Substitutions in a nanobody directed at a polyketide cyclase

The target is a polyketide cyclase, modelled with this sequence: MPYPQAKVIAYLADFAHAVDWDPGTVSCERLGEGTVGEGSRWHNVTEFRGRRTELTYRLDTYTPDRLVFSGVSKTAETTDDLSFTPGAGSTVITYHATIRFKGLSALASPVLHREFERLGDEITTTMPRAVAQALG

The starting nanobody, numbered sequentially along the chain like the target: EVQLVESGGGLVQPGGSLTLSCAASGSSISIFAMAWYRQAPGKKRELVAEISSGGSTDYMDSVKGRFTISRDNAKNSVYLQMNSLRAEDTAVYYCAAYARLTRRTFSIHWGQGTLVTVSS

Computed backbone of the complex, before any changes:
Amino acid sequence: MPYPQAKVIAYLADFAHAVDWDPGTVSCERLGEGTVGEGSRWHNVTEFRGRRTELTYRLDTYTPDRLVFSGVSKTAETTDDLSFTPGAGSTVITYHATIRFKGLSALASPVLHREFERLGDEITTTMPRAVAQALG
Amino acid sequence: EVQLVESGGGLVQPGGSLTLSCAASGSSISIFAMAWYRQAPGKKRELVAEISSGGSTDYMDSVKGRFTISRDNAKNSVYLQMNSLRAEDTAVYYCAAYARLTRRTFSIHWGQGTLVTVSS
């Protein structure tokens, strides 16, 4: 079965699926009801360096070729930006995640940024697997 | 752009063997991790076997010892040797290729699938 870009984007737009492709996500539950769209929110529990953090994620941008999520916790703000380039029987995904640490966590920022970048590199392996497994 | 074409599927009796082939064109597969997935009717697609660009392999538990994934970068091809086939191995088998292109980008490519039927 081919993977048209619209199906790939729809799967990834539901951030509850982060449990499938983000090794750091422990749980991710939709807040509210209705079709997923811009403004949709999720309660996310993530494990980072052995600590669990709760974030609220919001889908900020949902277009035929882009998804942008923002996440907010007591200690950090994140952005997950995904761009999609289609092809026949293929897609190219550009995944760019950023994080801004707040308060005392900002003092450890270089160390925390290195771990955040490592997890992002892992996602470029796990996300294609999750997409392939889910779209059947 | 990489294009993948699977072949080698067919009807086989339980206990039999098949070799699936995945021929790639358009680009070298040398930088790609290659994988075989399968999907039985009414079931979700599942990862069967994967081989990294460096040759490291991984298998789903139910096929370990029976299936072997291999790659031949010179022939731009990936293979799945399936031995001791069982009825539950019946599925459409898909070849996939994926690679990190830069630190921030990756690609996913899929073939059209080849049907394997294991009938008693």
């Amino acid at each position: 079965m081919p993977y048209p870009q619209a199906k790939v984007i729809a799967y990834l737009a539901d951030f509850a699926h982060a449990v499938d492709w983000d090794p750091g996500t422990v749980s991710c539950e939709r807040l509210g009801e209705g079709t997923v769209g811009e403004g949709s929110r999720w309660h996310n529990v993530t494990e980072f360096r052995g600590r669990r953090t709760e974030l609220t994620y919001r889908l900020d941008t949902y277009t035929p070729d882009r998804l942008v999520f923002s996440g907010v916790s007591k200690t950090a703000e994140t952005t997950d930006d995904l761009s999609f380039t289609p092809g026949a029987g293929s897609t190219v995904i550009t995944y760019h995640a950023t994080i801004r640490f707040k308060g005392l966590s900002a003092l450890a920022s270089p160390v925390l940024h290195r771990e955040f970048e490592r997890l992002g590199d892992e996602i470029t392996t796990t996300m294609p697997r999750a997409v392939a497994q889910a779209l059947g | 752009e990489v294009q993948l074409v699977e072949s080698g599927g067919g009807l086989v009796q339980p206990g039999g063997s098949l070799t699936l082939s995945c021929a790639a064109s358009g680009s070298s597969i040398s930088i790609f991790a290659m994988a075989w997935y399968r999907q039985a009717p009414g079931k979700k697609r599942e990862l069967v076997a994967e081989i990294s660009s460096g040759g490291s392999t991984d298998y789903m538990d139910s096929v370990k010892g029976r299936f072997t994934i291999s790659r031949d970068n010179a022939k731009n091809s990936v293979y799945l040797q399936m031995n001791s086939l069982r009825a539950e191995d019946t599925a459409v088998y898909y070849c996939a290729a994926y690679a990190r292109l830069t630190r921030r980008t990756f690609s996913i490519h899929w073939g059209q699938g080849t049907l394997v039927t294991v009938s008693s």

All structures here are computed, and each outcome reflects a predicted rating of the interface, not a measured affinity.

The first variant combines Y98F, F106I and S107T in the binder's CDR3. Tyr98 rests on target Pro128, and Ser107 on target Val92. Phe106 pairs its backbone with target Ile93 and lies against Ile93, Thr124, Met127 and Pro128. The variant scores below the starting design, which remains the current lead. No reliable binding pose emerges. Isoleucine may fill the space between the target's strand and helix less well than a ring, but the three effects cannot be separated.

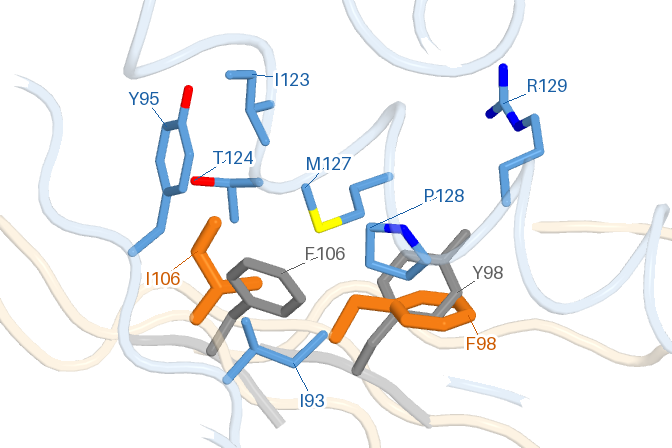
F106I and Y98F near target Ile93, Thr124, Met127 and Pro128, with old side chains in gray, new ones in orange and target residues in blue. Throughout, dashed lines are the polar contacts of just the one model drawn; a bond that most other predictions lack is treated as absent in the text.

Next come A33D and R104F. Ala33, in CDR1, has no consistent target contact, while Arg104 pairs its backbone with target Tyr95 and both touches and hydrogen-bonds to His96. Computed binding goes up, and both substitutions are carried forward. Phe104 keeps the backbone bond and the packing on His96, and Asp33 has no regular partner in this model. Binder Trp110 gains packing on target Gly89, Ser90 and Thr91, while binder Arg100 leaves Thr124. A flat ring may suit the histidine better than a flexible arginine, although either substitution could supply the gain.

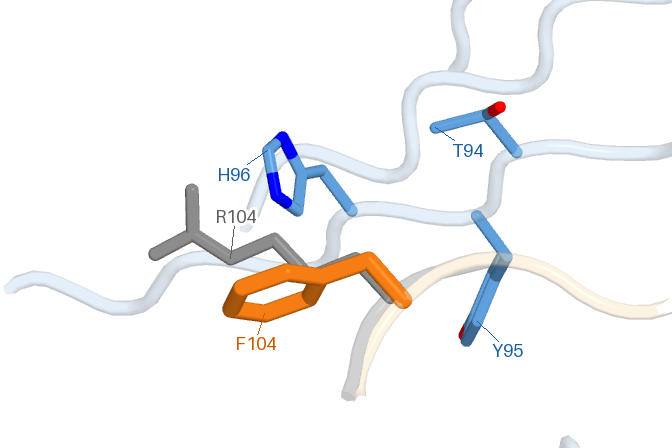
R104F beside target Thr94, Tyr95 and His96.

H109N replaces a CDR3 histidine that lies against target Ser90. The calculation disfavors it. Asn109 still reaches Ser90, but binder Trp110 loses packing on target Gly89 and Leu135, and binder Tyr37 loses Gln133. The histidine ring may therefore help seat the neighboring framework.

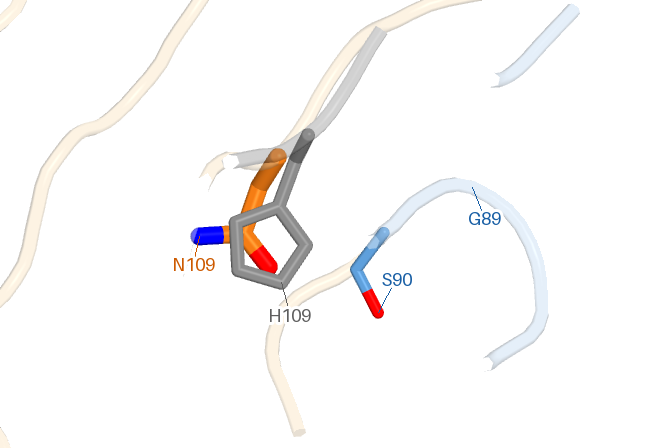
H109N beside target Gly89 and Ser90.

Y98V and F104S exchange two binder rings, one on target Pro128 and the other on His96, for smaller side chains. Predicted affinity falls sharply, and the current lead stands. The nanobody cannot be placed with confidence. Lost packing surface is a plausible cause, though it is unclear which position matters more.

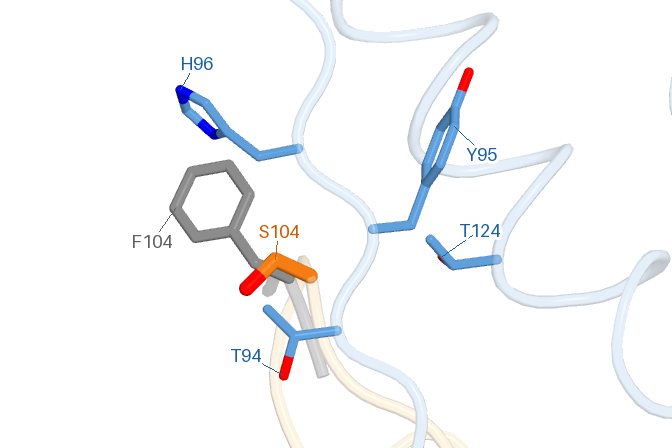
F104S near target Thr94, Tyr95, His96 and Thr124.

Y98F, now on its own, removes the hydroxyl from the binder tyrosine that touches target Pro128. This variant scores above the current lead and replaces it. Phe98 spreads across Pro128, Arg129 and Ala132 on the target helix. Binder Arg100 regains Thr124, although Trp110 loses Leu135. Without a hydroxyl that needs water or a hydrogen-bond partner, the ring can probably settle closer to the helix. This points to F106I or S107T as the trouble in the first variant, with the caveat that the background differs.

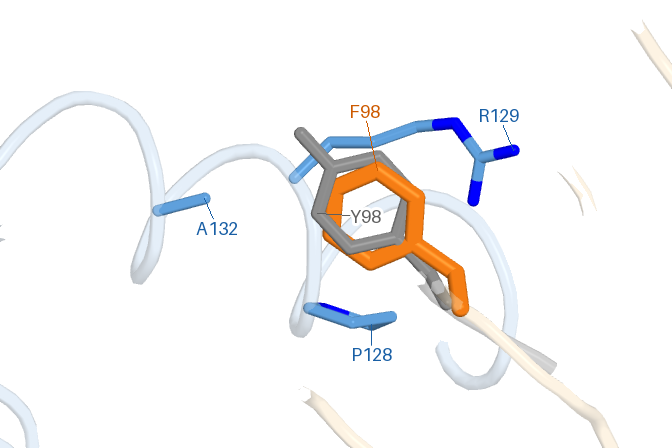
Y98F beside target Pro128, Arg129 and Ala132.

S107N enlarges a CDR3 serine that only grazes target Thr91 and Val92 in the current lead. Computed binding goes down steeply. Asn107 packs against Val92 and binder Glu1 against target Ala88, but binder Arg100 loses its packing on Asp121 and Thr124, and binder Arg45 its hydrogen bond to the Leu135 backbone. Position 107 lies between residues that pair with the target strand, so extra bulk here may shift the whole loop.

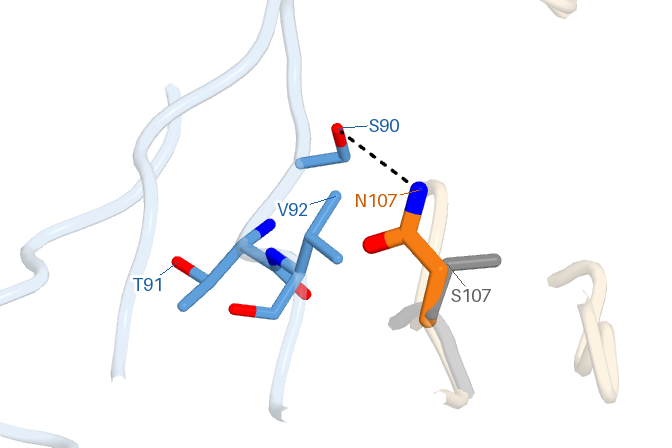
S107N beside target Ser90, Thr91 and Val92.

E50Y, R100Y and I108Y put tyrosines at three binder positions. Glu50, in CDR2, forms a salt bridge with target Arg129, and Arg100 forms one with Asp121 while touching Thr124. Ile108 pairs its backbone with target Thr91 and sits against Pro128 and Val131. The combination is strongly disfavored by the calculation and yields no dependable pose. Tyrosine cannot preserve either salt bridge and may be too large at 108; any of these could account for the loss.

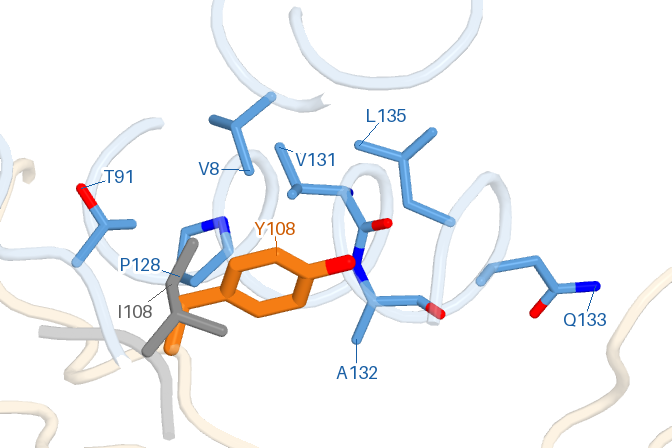
I108Y, overlaid on the earlier design's pose, near target Thr91, Pro128, Val131 and Leu135.

F98Q and S107T alter the binder ring on target Pro128, Arg129 and Ala132, together with the serine that brushes Thr91 and Val92. The pair scores far below the current lead. With no trustworthy complex to inspect, one can only suggest that glutamine is a poor stand-in for the nonpolar ring, or that branched threonine crowds the strand.

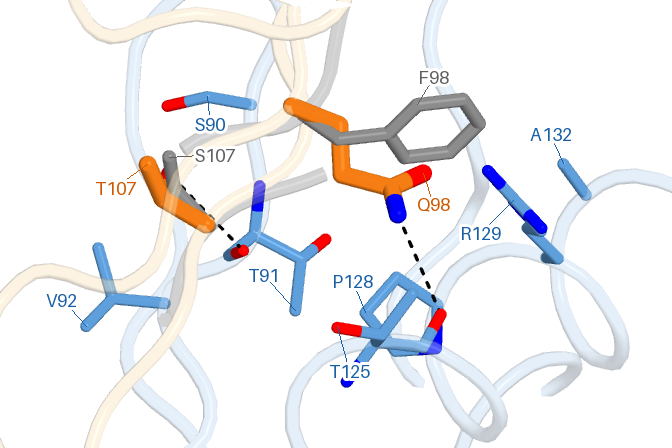
F98Q and S107T near target Thr91, Val92, Pro128, Arg129 and Ala132.

F98E alone puts a carboxylate in place of the same ring, next to target Pro128, Ala132 and the positively charged Arg129. Predicted affinity falls a long way, and the model finds no convincing arrangement. Despite the nearby arginine, this patch seems to call for nonpolar packing. Burying a charge is costly, and binder Glu50 already gives Arg129 a partner.

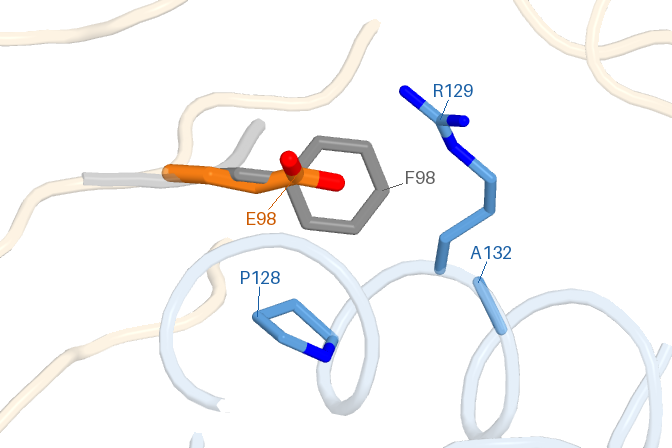
F98E beside target Pro128, Arg129 and Ala132.

F106Y and S107T each add a small group to the binder: a hydroxyl to the ring lying among target Ile93, Thr124, Met127 and Pro128, and a methyl to the serine that skims Thr91 and Val92. The calculation heavily disfavors the pair, and no reliable pose results. The hydroxyl may lack room or a partner in that largely nonpolar pocket. S107T has now appeared in three disfavored variants, but never alone, so its share is unknown.

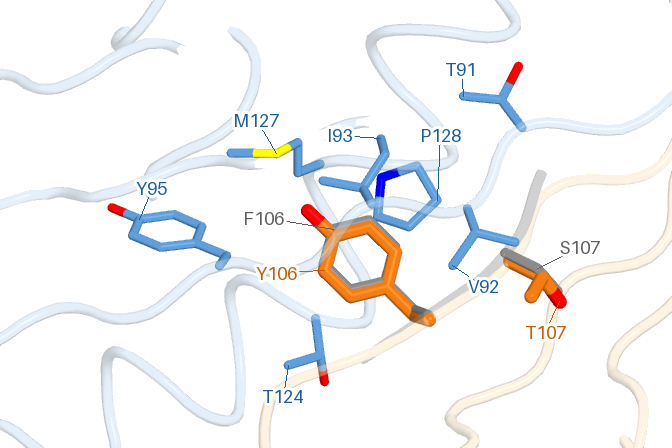
F106Y and S107T near target Val92, Ile93, Thr124, Met127 and Pro128.

D33I, F104G and F106L come together. In the current lead, binder Asp33 forms a salt bridge with target Arg129, Phe104 rests on His96, and Phe106 lies among Ile93, Thr124, Met127 and Pro128. Computed binding goes down by a wide margin, leaving the pose uncertain. The variant gives up a charge pair and two rings, and glycine may loosen the paired backbone, so no single substitution can be blamed.

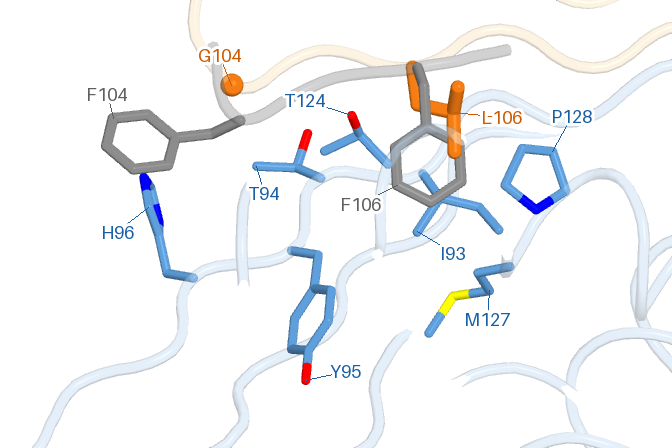
F106L and F104G, overlaid on the earlier design's pose, near target Ile93, Tyr95, His96 and Met127.

I108S shortens the binder side chain that meets target Pro128 and Val131. The variant scores below the current lead. Ser108 keeps the backbone bond to target Thr91 but touches neither helix residue. Binder Phe98 also loses Ala132, and binder Arg45 its bond to Leu135. New packing of binder Phe106 on target Tyr95 and of Ser107 on Val92 does not make up the difference. The isoleucine probably ties the paired strand to the helix through nonpolar contact that serine cannot supply.

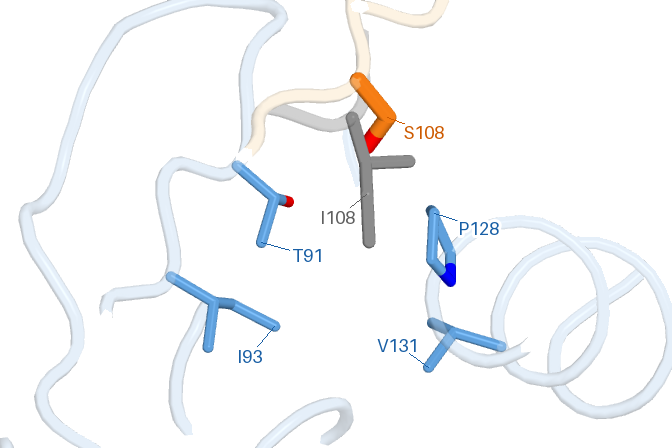
I108S near target Thr91, Ile93, Pro128 and Val131.

D33H and R100Q replace two charged binder residues, the aspartate paired with target Arg129 and the arginine that pairs with Asp121 and touches Thr124. Predicted affinity falls. His33 hydrogen-bonds to Arg129 and Gln100 to Thr124, while binder Tyr37 gains a bond to the Arg129 backbone and binder Arg45 loses its bond to Leu135. Neutral hydrogen bonds appear to be an incomplete substitute for at least one of the two salt bridges.

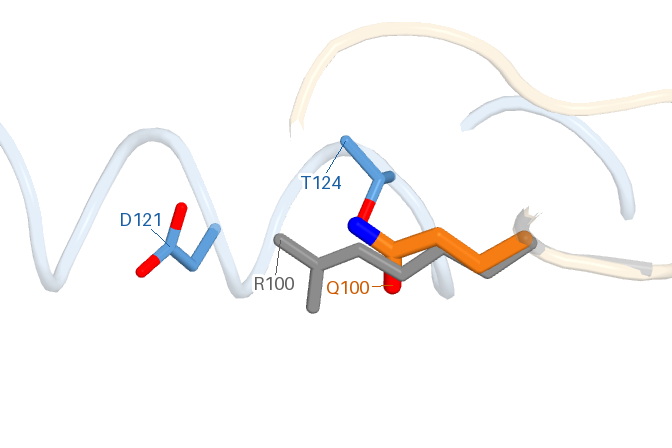
R100Q beside target Asp121 and Thr124.

F98Y, F104R and S107G restore two starting residues and remove the serine side chain. In the current lead, Phe98 covers target Pro128, Arg129 and Ala132, Phe104 lies on His96, and Ser107 lightly meets Thr91 and Val92. This variant scores far below it. Tyr98 touches only Arg129, and Gly107 stays at the edge of contact. Arg104 keeps its backbone bond but leaves His96, packing on target Tyr95 and Gly120 and forming salt bridges with Glu117 and Asp121. Binder Arg100 meanwhile loses packing on Asp121 and Thr124. The two arginines may compete for one acidic patch, though reduced ring packing or a more flexible backbone could matter as much.

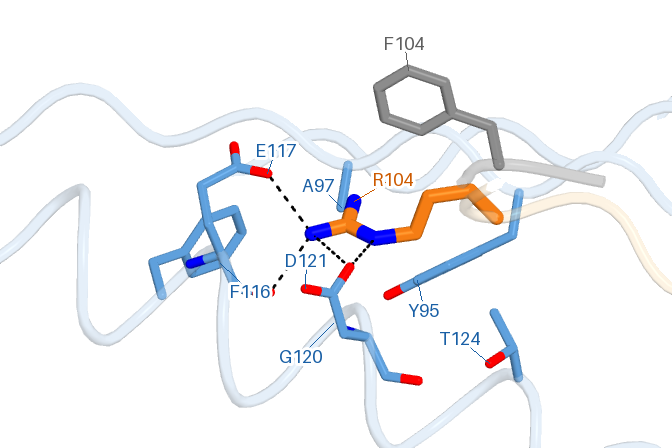
F104R near target Tyr95, Glu117, Gly120 and Asp121.

I108R introduces a long, charged side chain where the binder's isoleucine rests on target Pro128 and Val131. Computed binding goes down sharply, with no credible placement of the nanobody. Taken with the serine result, this suggests that the site needs a nonpolar residue of moderate size.

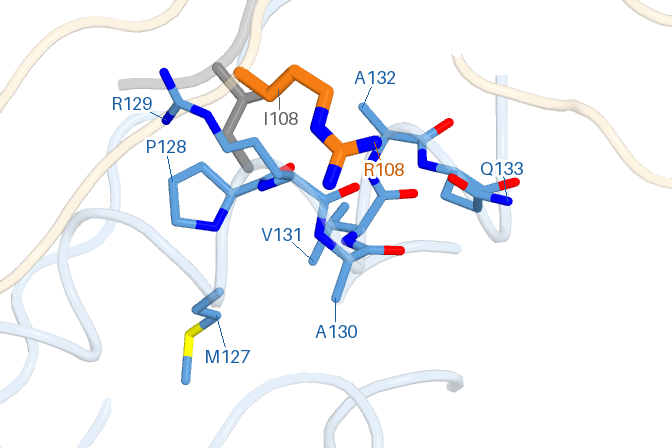
I108R, overlaid on the earlier design's pose, near target Pro128, Val131 and Ala132.

D58N, A99Q and R103S span CDR2 and CDR3. Asp58 and Ala99 have no regular target partners, whereas Arg103 lies against target Glu117 and forms salt bridges with Glu117 and Asp121. Predicted affinity rises, and all three enter the current lead. Asn58 and Gln99 still make no consistent contact, and Ser103 only grazes target Thr124. Binder Tyr37 gains a hydrogen bond to the Arg129 backbone and Trp110 regains Leu135, while binder Arg45 loses its bond to Leu135 and Arg100 its packing on Asp121. The contacts do not readily explain a gain that comes with the loss of two salt bridges. Exposed charge pairs may be worth little here, or the loop itself may be better organized.

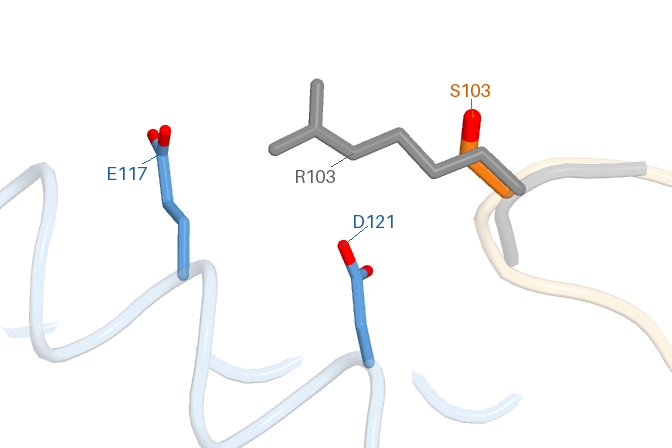
R103S near target Glu117 and Asp121.

F98Y and F104R return the starting residues to the binder positions that cover target Pro128, Arg129 and Ala132 on the helix and His96 on the strand, this time with Ser107 intact. The pair is strongly disfavored by the calculation, and its pose is unresolved. At least one of the two phenylalanines seems to remain important in this background, consistent with the earlier gain from Y98F alone.

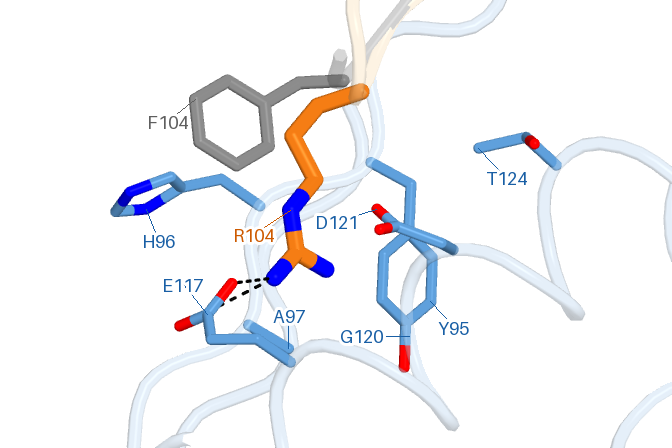
F104R near target Tyr95, His96, Glu117 and Asp121.

The best design overall carries A33D, D58N, Y98F, A99Q, R103S and R104F. It scores far above the starting nanobody, and its interface is predicted with confidence.

Its sequence is: EVQLVESGGGLVQPGGSLTLSCAASGSSISIFDMAWYRQAPGKKRELVAEISSGGSTNYMDSVKGRFTISRDNAKNSVYLQMNSLRAEDTAVYYCAAFQRLTSFTFSIHWGQGTLVTVSS

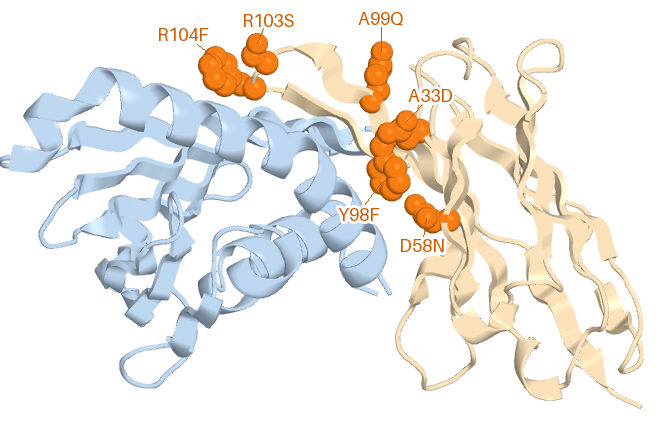
The whole final complex, with the target in pale blue, the binder in pale orange and side chains that differ from the start as orange spheres.

Against this target, the predictions favor a CDR3 that runs alongside the target strand, with binder residues 104, 106, 108 and 110 making backbone bonds to Tyr95, Ile93, Thr91 and Gly89. Nonpolar side chains then reach the adjacent helix: phenylalanine at 98 on target Pro128, Arg129 and Ala132, isoleucine at 108 on Pro128 and Val131, and the framework tryptophan at 110 on Leu135. Phenylalanine also appears preferred at 104, against target His96, and at 106, between Ile93 and the helix, although those positions change only in combinations. Along the same binder strand, serine is favored at 107 and histidine at 109.

Around this core, the predictions favor keeping acidic binder residues at 33 and 50 for target Arg129 and an arginine at 100 for Asp121, again on evidence from combined substitutions. The arginine at 103 appears dispensable. They argue against a hydroxyl, amide or charge at 98, a small polar or long charged residue at 108, added bulk at 107, and giving up ring packing for extra salt bridges.